The starting design is a nanobody that sits against a nuclear transport factor 2 family protein from Actinomycetes, with CDR3 along a target strand and CDR2 over the loop that follows it.

Target sequence: MPHLSIDDVLTRRRDLTLNRDADGLAELYAPDAVIEMPFAGPPGSPMRLTGREAIRAYTRKVVESPVRVKRYEVAACHWTDDPEVVVLEMRAEVTPNAVGHSITATSIQVLRIKDGQIVLFRDYANPRIQDELAAQQ

Starting nanobody: EVQLVESGGGLVQPGGSLTLSCAASGFTFSSYHMAWYRQAPGKKRELVAFISNRGNTTYMDSVKGRFTISRDNAKNSVYLQMNSLRAEDTAVYYCAARSPTSISASWGQGTLVTVSS

Modelled complex:
């Protein structure tokens, strides 16, 4: 894969997310990349995915759900003094299925991107969004 | 409009030195992170040196101790001092500017550095 700039990686992530392309999303990550979701899973046991293939498996499960992402945008971007590290305020519009009402989902994301690949994605997503989506079903 | 104009590239012998300059306009220079990237033929573009808007610097391992990035906010300029040049430093060098709050960076057109005996 050709080396992508950091802004190209973020643009591709958005497009692949909207297109529900789980394999394409997995290819954005380094082979030993990590996803952390501190507010996912039981209290005191945050979710952590290690390696591109674990990330691929997780992403395939996400796109198999009825939930649809209608918009996926960077509301604010904060580059740090480390050129590999960016903090994003993300806003998404999601529906529980094709007929449900849209919910605005927000998160803070810490990303480390090295050599055109994501090596760390820490997603502080609001865990109440899953409850909101379930309430519509 | 953001403009970045590189200069200072050329032909130099191994062990020699060059200073690259990048003149910037169209934005508040002191607020932006600045960097030098390079791309050799058939290779991917790679970060060479970075200087934050607060003056923090980072270098790729192979140039550490040989290259120095600096900025002059009064002249809206960023520099790359390249010492002890090697054949593997041959590349087109690009100046890049990034606002701390912008997803996209702005790029110059590049300046060629050739290191050959």
């Amino acid at each position: 894969m050709p080396h992508l700039s950091i802004d190209d990686v973020l643009t591709r992530r958005r497009d692949l997310t909207l297109n529900r392309d789980a394999d394409g999303l997995a290819e954005l990550y380094a082979p030993d990349a990590v996803i952390e979701m501190p507010f996912a899973g039981p209290p005191g046991s945050p979710m952590r995915l290690t390696g591109r293939e674990a990330i691929r498996a997780y992403t395939r499960k996400v796109v198999e759900s009825p939930v649809r992402v209608k918009r996926y945008e960077v509301a604010a971007c904060h580059w740090t003094d480390d050129p590999e590290v960016v903090v994003l305020e993300m806003r998404a519009e999601v529906t529980p299925n094709a007929v449900g009402h849209s919910i605005t989902a927000t998160s803070i994301q810490v990303l480390r991107i090295k050599d055109g690949q994501i090596v760390l994605f820490r997603d502080y997503a609001n865990p109440r969004i899953q409850d909101e989506l379930a309430a519509q079903q | 409009e953001v403009q970045l104009v590189e200069s200072g590239g050329g032909l130099v012998q191994p062990g020699g030195s060059l200073t690259l300059s990048c003149a910037a306009s169209g934005f508040t220079f002191s607020s932006y992170h600045m960097a030098w990237y390079r791309q050799a033929p058939g290779k991917k573009r790679e970060l060479v040196a970075f200087i934050s808007n607060r003056g923090n610097t980072t270098y790729m391992d192979s140039v550490k101790g040989r290259f120095t990035i600096s900025r002059d906010n009064a002249k809206n300029s960023v520099y790359l001092q390249m010492n002890s040049l090697r054949a593997e430093d041959t590349a087109v060098y690009y100046c890049a500017a990034r606002s701390p709050t912008s997803i996209s960076a702005s790029w110059g057109q590049g300046t060629l550095v050739t290191v050959s005996s």

Residues are numbered sequentially along each chain, not by an antibody scheme. In CDR3, Pro100 and Ser102 hydrogen-bond through their backbones to target Trp79, Arg98 rests against that tryptophan, and Ile103 meets target Asp7, Val74 and Cys77. Binder Leu47, Phe50, Ser52, Asn56 and Thr58 surround target Asp81 and Pro83. All structures and binding outcomes here are computed, not measured.

## Variant 1: Positions 50 and 58

Phe50→Arg and Thr58→Asn replace two residues that cover target Pro83, with Phe50 also touching Asp81. The pair is predicted to diminish binding greatly, and no reliable pose emerges. Polar groups probably cover the nonpolar proline ring poorly, though neither substitution can be blamed alone.

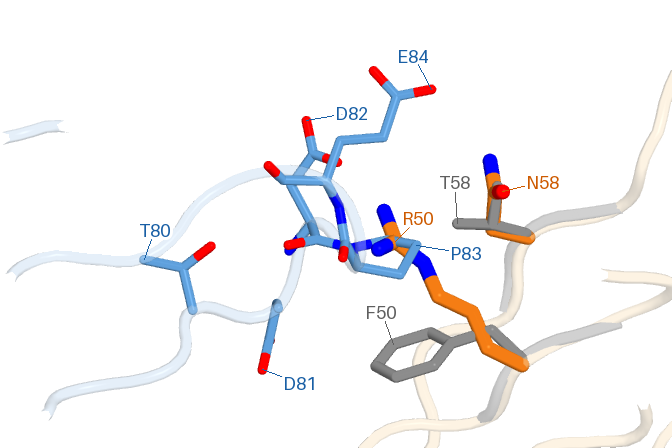
Phe50→Arg and Thr58→Asn on the baseline pose near target Asp81 and Pro83, with old side chains gray, new ones orange and target residues blue. Dashes in these pictures mark polar contacts in a single prediction; the text follows the consensus of the predictions, so the two can differ.

## Variant 2: Position 101

Thr101→Asn changes a CDR3 residue that only grazes target Cys77 and Trp79. The variant is a poorer predicted binder, and its placement is uncertain. Such faint contacts do not explain the loss.

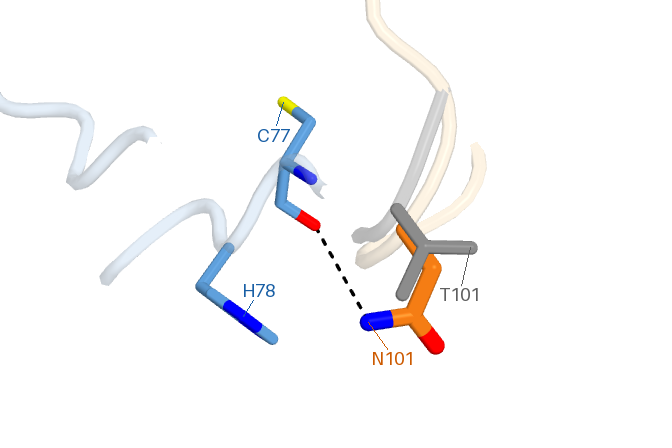
Thr101→Asn beside target Cys77 and His78.

## Variant 3: Position 102

Ser102→Lys puts a long, positive side chain where the backbone bonds to target Trp79. This is predicted to boost binding and becomes the baseline. The backbone bond persists, while binder Arg54 gains a salt bridge to target Asp81 and binder Ser104 a hydrogen bond to target Asp7. Lysine adds no contact itself, so the benefit may be indirect.

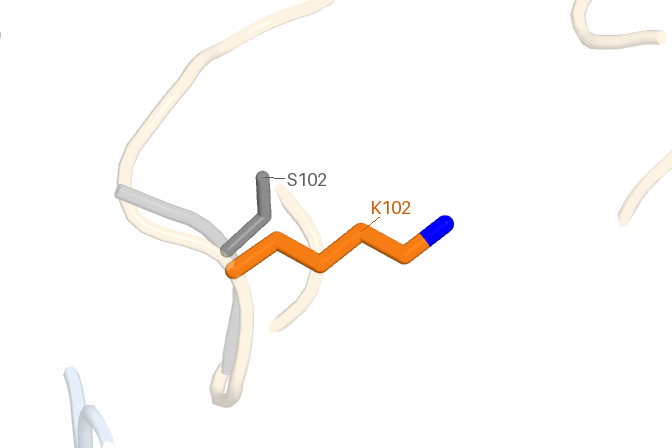
Ser102→Lys, with no target residue close enough to draw.

## Variant 4: Positions 54 and 98

Arg54→His alters the salt-bridge partner of target Asp81, and Arg98→Pro removes a side chain lying against target Trp79. Together they are expected to hurt badly, leaving no dependable pose. Proline may both lose that packing and distort CDR3, but its effect is not isolated.

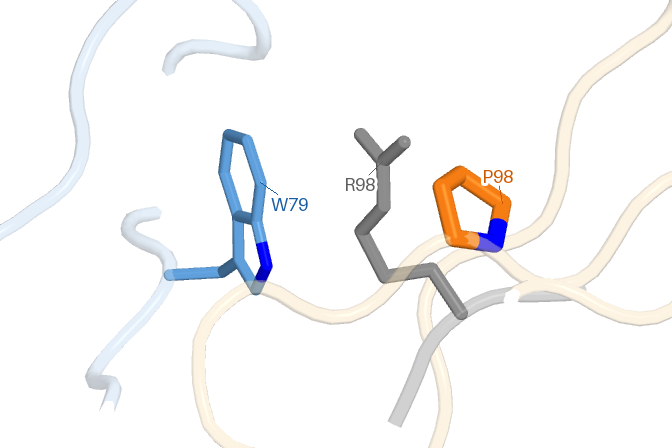
Arg98→Pro on the baseline pose, next to target Trp79.

## Variant 5: Position 50

Phe50→Tyr adds a hydroxyl to the ring covering target Pro83. Predicted binding is about the same, so Phe50 stays. Tyrosine keeps the proline contact and hydrogen-bonds to the backbone of target Thr80, a gain perhaps offset by the cost of stripping water from those groups.

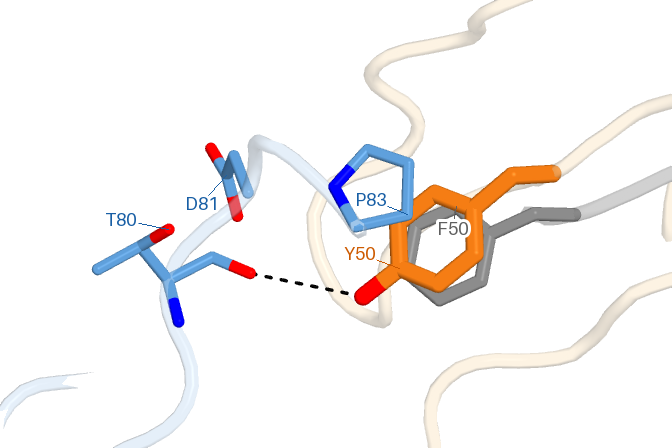
Phe50→Tyr with target Thr80, Asp81 and Pro83.

## Variant 6: Position 54

Arg54→Ser shortens and neutralizes the residue paired with target Asp81. It is expected neither to help nor to hurt, and is not kept. Serine hydrogen-bonds to the same aspartate, and binder Ile103 now reaches target Ile6. The salt bridge appears replaceable.

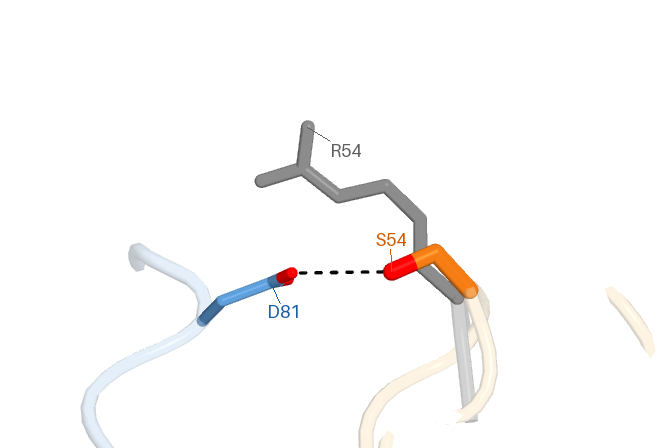
Arg54→Ser beside target Asp81.

## Variant 7: Position 103

Ile103→Met exchanges a branched side chain for a flexible one against target Asp7, Leu10, Val74 and Cys77. Predicted binding hardly moves, and the baseline stands. Methionine keeps all but the Asp7 contact, and that aspartate trades its bond with binder Ser104 for a salt bridge with binder Arg98. Either hydrophobic residue seems to suit this patch.

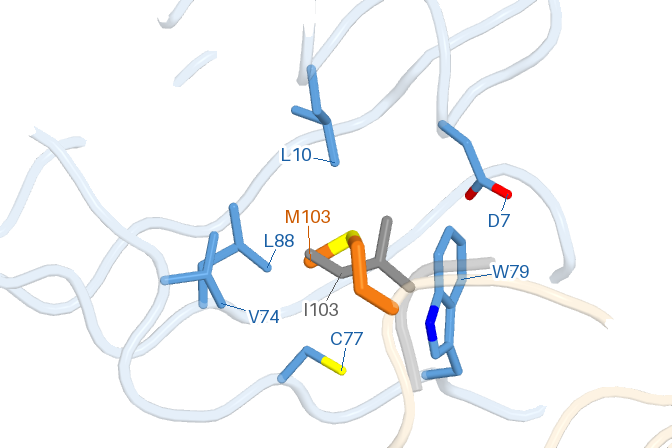
Ile103→Met among target Asp7, Leu10, Val74 and Cys77.

## Variant 8: Position 54

Arg54→Asn offers target Asp81 a neutral amide in place of a salt bridge. The variant is predicted to bind about as well and is not carried forward. Asparagine only brushes the aspartate, while binder Lys44 leaves target Pro2 and pairs with target Asp115. Again, charge at position 54 looks optional.

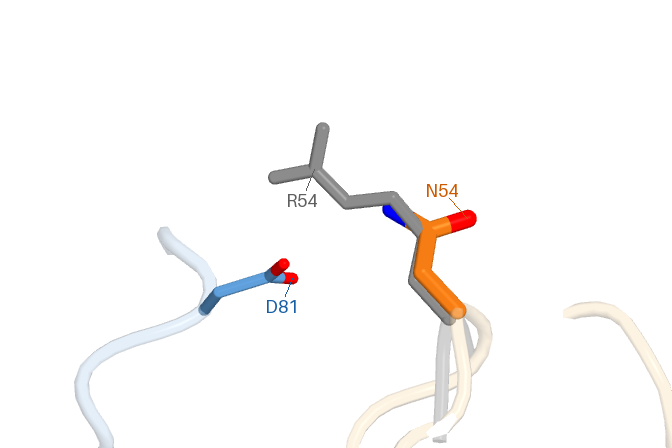
Arg54→Asn near target Asp81.

## Variant 9: Position 52

Ser52→Thr adds a methyl group to a residue that touches and hydrogen-bonds to target Asp81. The result is a far poorer predicted binder. Threonine still touches the aspartate but loses the hydrogen bond, and some packing shifts elsewhere. Branching probably keeps the hydroxyl from pointing at the carboxylate, a reminder that similar residues are not always interchangeable.

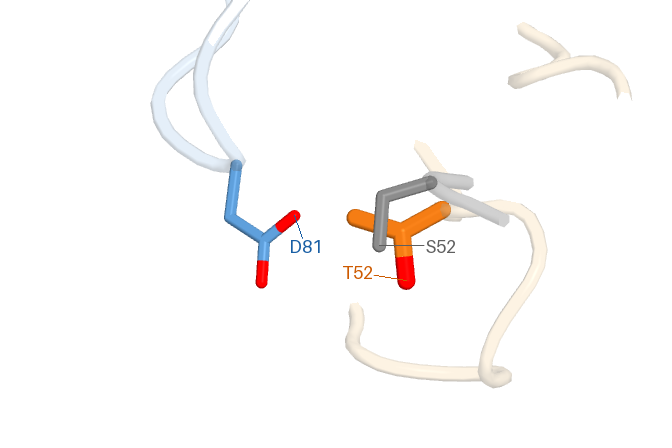
Ser52→Thr beside target Asp81.

## Variant 10: Position 103

Ile103→Asn puts a polar residue where isoleucine meets target Asp7, Leu10, Val74 and Cys77. It is predicted to bind worse. Of those contacts, only Val74 remains. Binder His33, Arg98 and Ala105 gain polar contacts as Ser104 loses its own, but these apparently cannot replace the hydrophobic packing.

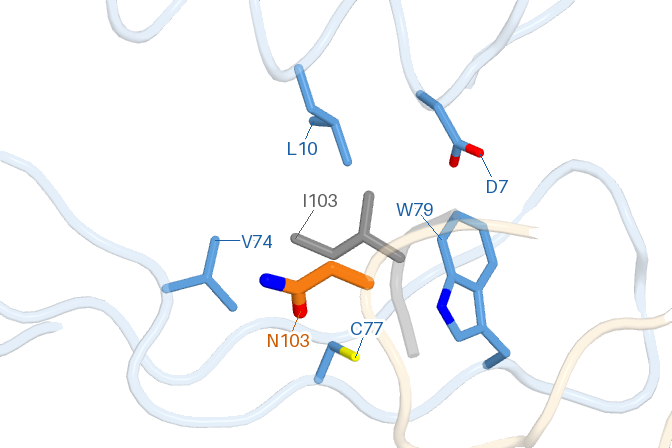
Ile103→Asn among target Asp7, Leu10, Val74 and Cys77.

## Variant 11: Position 98

Arg98→Ser trims the side chain lying against target Trp79. This alone is predicted to diminish binding sharply, and the complex cannot be placed with confidence. Serine is probably too short to cover the indole ring as arginine does.

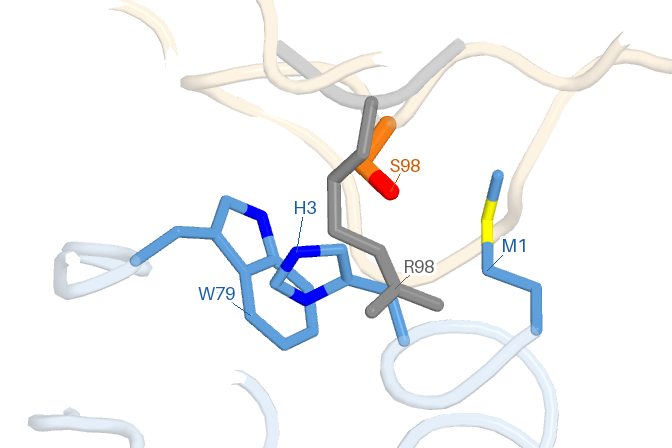
Arg98→Ser with target Met1, His3 and Trp79.

## Variant 12: Positions 99 and 101

Ser99→Asp and Thr101→Ser change residues that skim target Trp79 and Cys77, respectively. The variant is a better predicted binder, and both substitutions join Lys102 in the baseline. Their own contacts stay faint, but binder Ile103 gains a backbone hydrogen bond to target Trp79. CDR3 may settle better along the strand, though the credit cannot be divided.

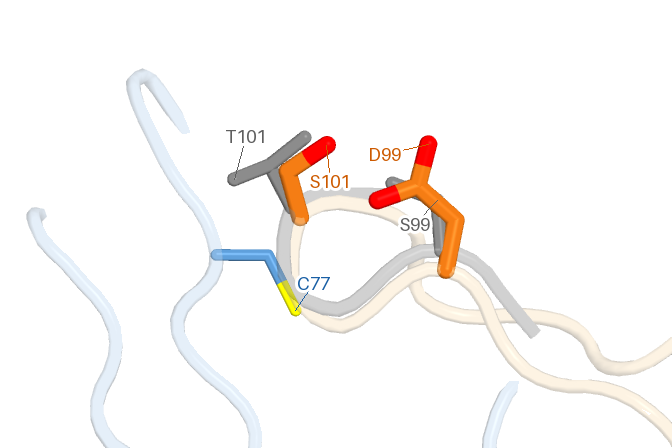
Ser99→Asp and Thr101→Ser with target Cys77.

## Variant 13: Positions 54 and 101

Arg54→His and Ser101→Asp replace residues that, in this baseline, lightly touch target Asp81 and Cys77, respectively. The combination is expected to hurt, even though histidine hydrogen-bonds to Asp81. The new aspartate grazes target Cys77 and His78. Its charge near binder Asp99 might unsettle the loop, but the contacts give no clear cause.

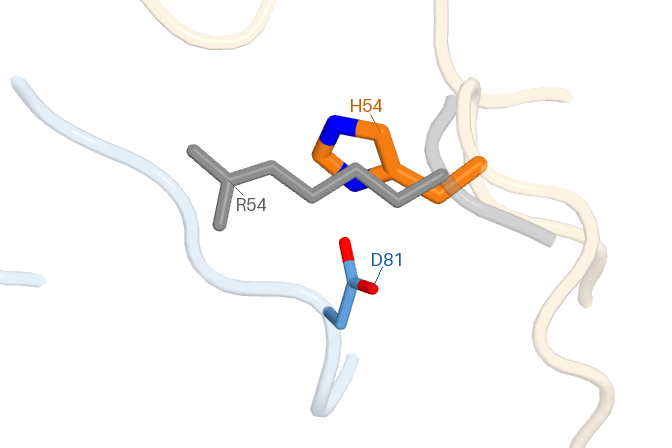
Arg54→His beside target Asp81.

## Variant 14: Positions 101 and 102

Ser101→Tyr adds bulk at a faint contact with target Cys77, and Lys102→Asp reverses the charge where the backbone bonds to target Trp79. The variant is predicted to bind far worse, with no trustworthy pose. Crowding, added negative charge or both could displace CDR3.

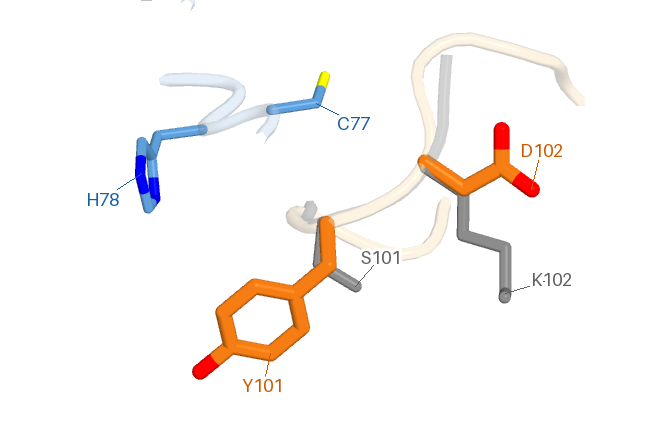
Ser101→Tyr and Lys102→Asp on the baseline pose near target Cys77 and His78.

## Variant 15: Positions 50 and 103

Phe50→Glu replaces the ring against target Asp81 and Pro83, while Ile103→Leu reshapes the side chain against target Ile6, Asp7, Leu10, Val74 and Cys77. This is a much poorer predicted binder, without a credible pose. Repulsion between glutamate and target Asp81 is plausible, but leucine may contribute too.

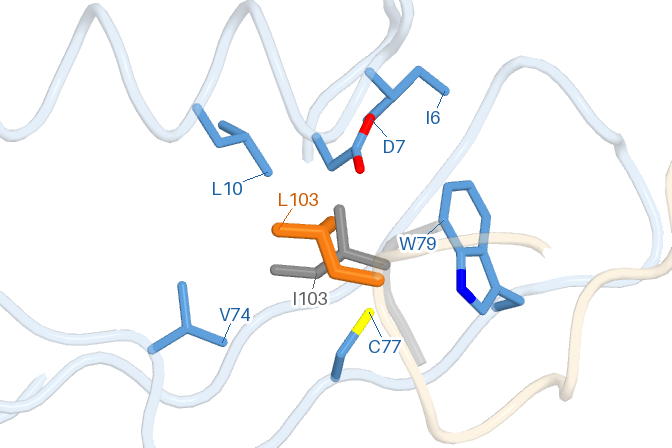
Ile103→Leu among target Ile6, Asp7, Leu10, Val74 and Cys77.

## Variant 16: Position 52

Ser52→Tyr swaps the small hydrogen-bond partner of target Asp81 for a large aromatic residue. It is expected to hurt severely, and no reliable complex is found. Taken with the threonine variant, this suggests room for little more than serine.

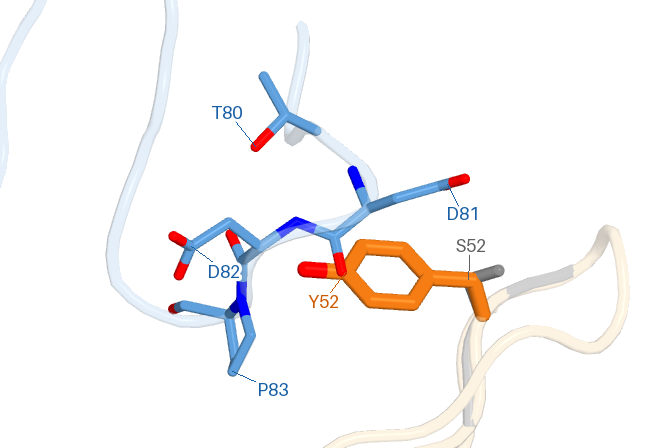
Ser52→Tyr on the baseline pose beside target Thr80, Asp81, Asp82 and Pro83.

## Variant 17: Position 54

Arg54→Lys keeps the positive charge at a glancing contact with target Asp81. Predicted binding is essentially unchanged, so arginine stays. Lysine touches the aspartate just as lightly, consistent with a tolerant position at the rim.

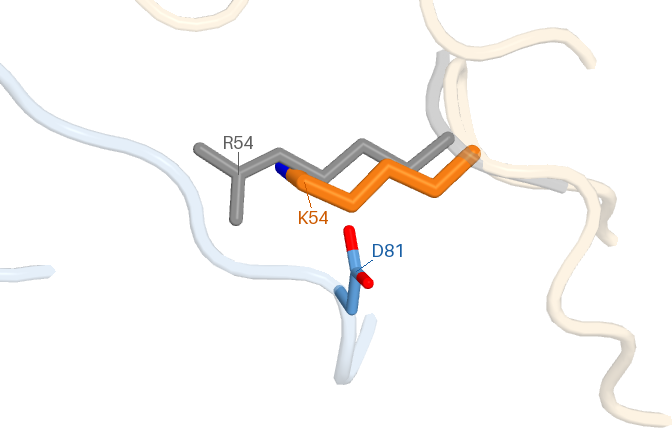
Arg54→Lys near target Asp81.

## What the target wants

The best design is variant 12, which carries Ser99→Asp, Thr101→Ser and Ser102→Lys. It is predicted to bind far better than the start, with moderate confidence in its modelled interface.

Final nanobody: EVQLVESGGGLVQPGGSLTLSCAASGFTFSSYHMAWYRQAPGKKRELVAFISNRGNTTYMDSVKGRFTISRDNAKNSVYLQMNSLRAEDTAVYYCAARDPSKISASWGQGTLVTVSS

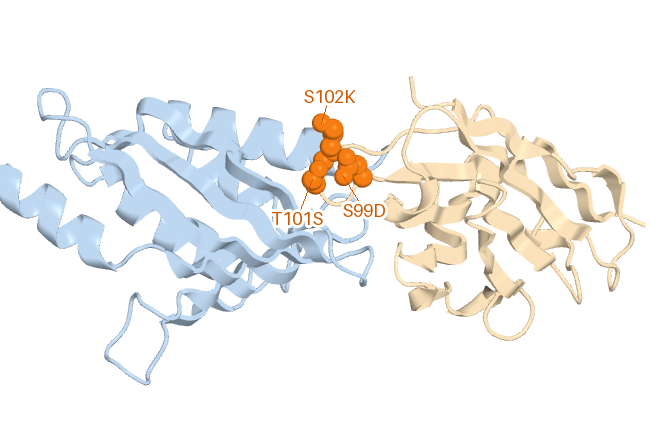
The final complex, with the target pale blue, the binder pale orange and side chains that differ from the start as orange spheres.

At the target's Asp81 and Pro83 loop, the predictions favor an aromatic ring at binder position 50 and the small hydroxyl of serine at 52. Along the strand, they favor the long side chain of Arg98 against target Trp79, with backbone hydrogen bonds from binder positions 100, 102 and 103. Position 103 also needs a hydrophobic side chain, isoleucine or methionine, for target Leu10, Val74 and Cys77.

Binder Lys102, and Asp99 together with Ser101, are favored despite little side-chain contact, perhaps because they shape CDR3. Position 54 accepts several polar residues. The predictions argue against enlarging Ser52, shortening Arg98, making 103 polar or putting asparagine at 101. Charge at 50 and aspartate or tyrosine at 101 are also suspect, though they appear only alongside other substitutions.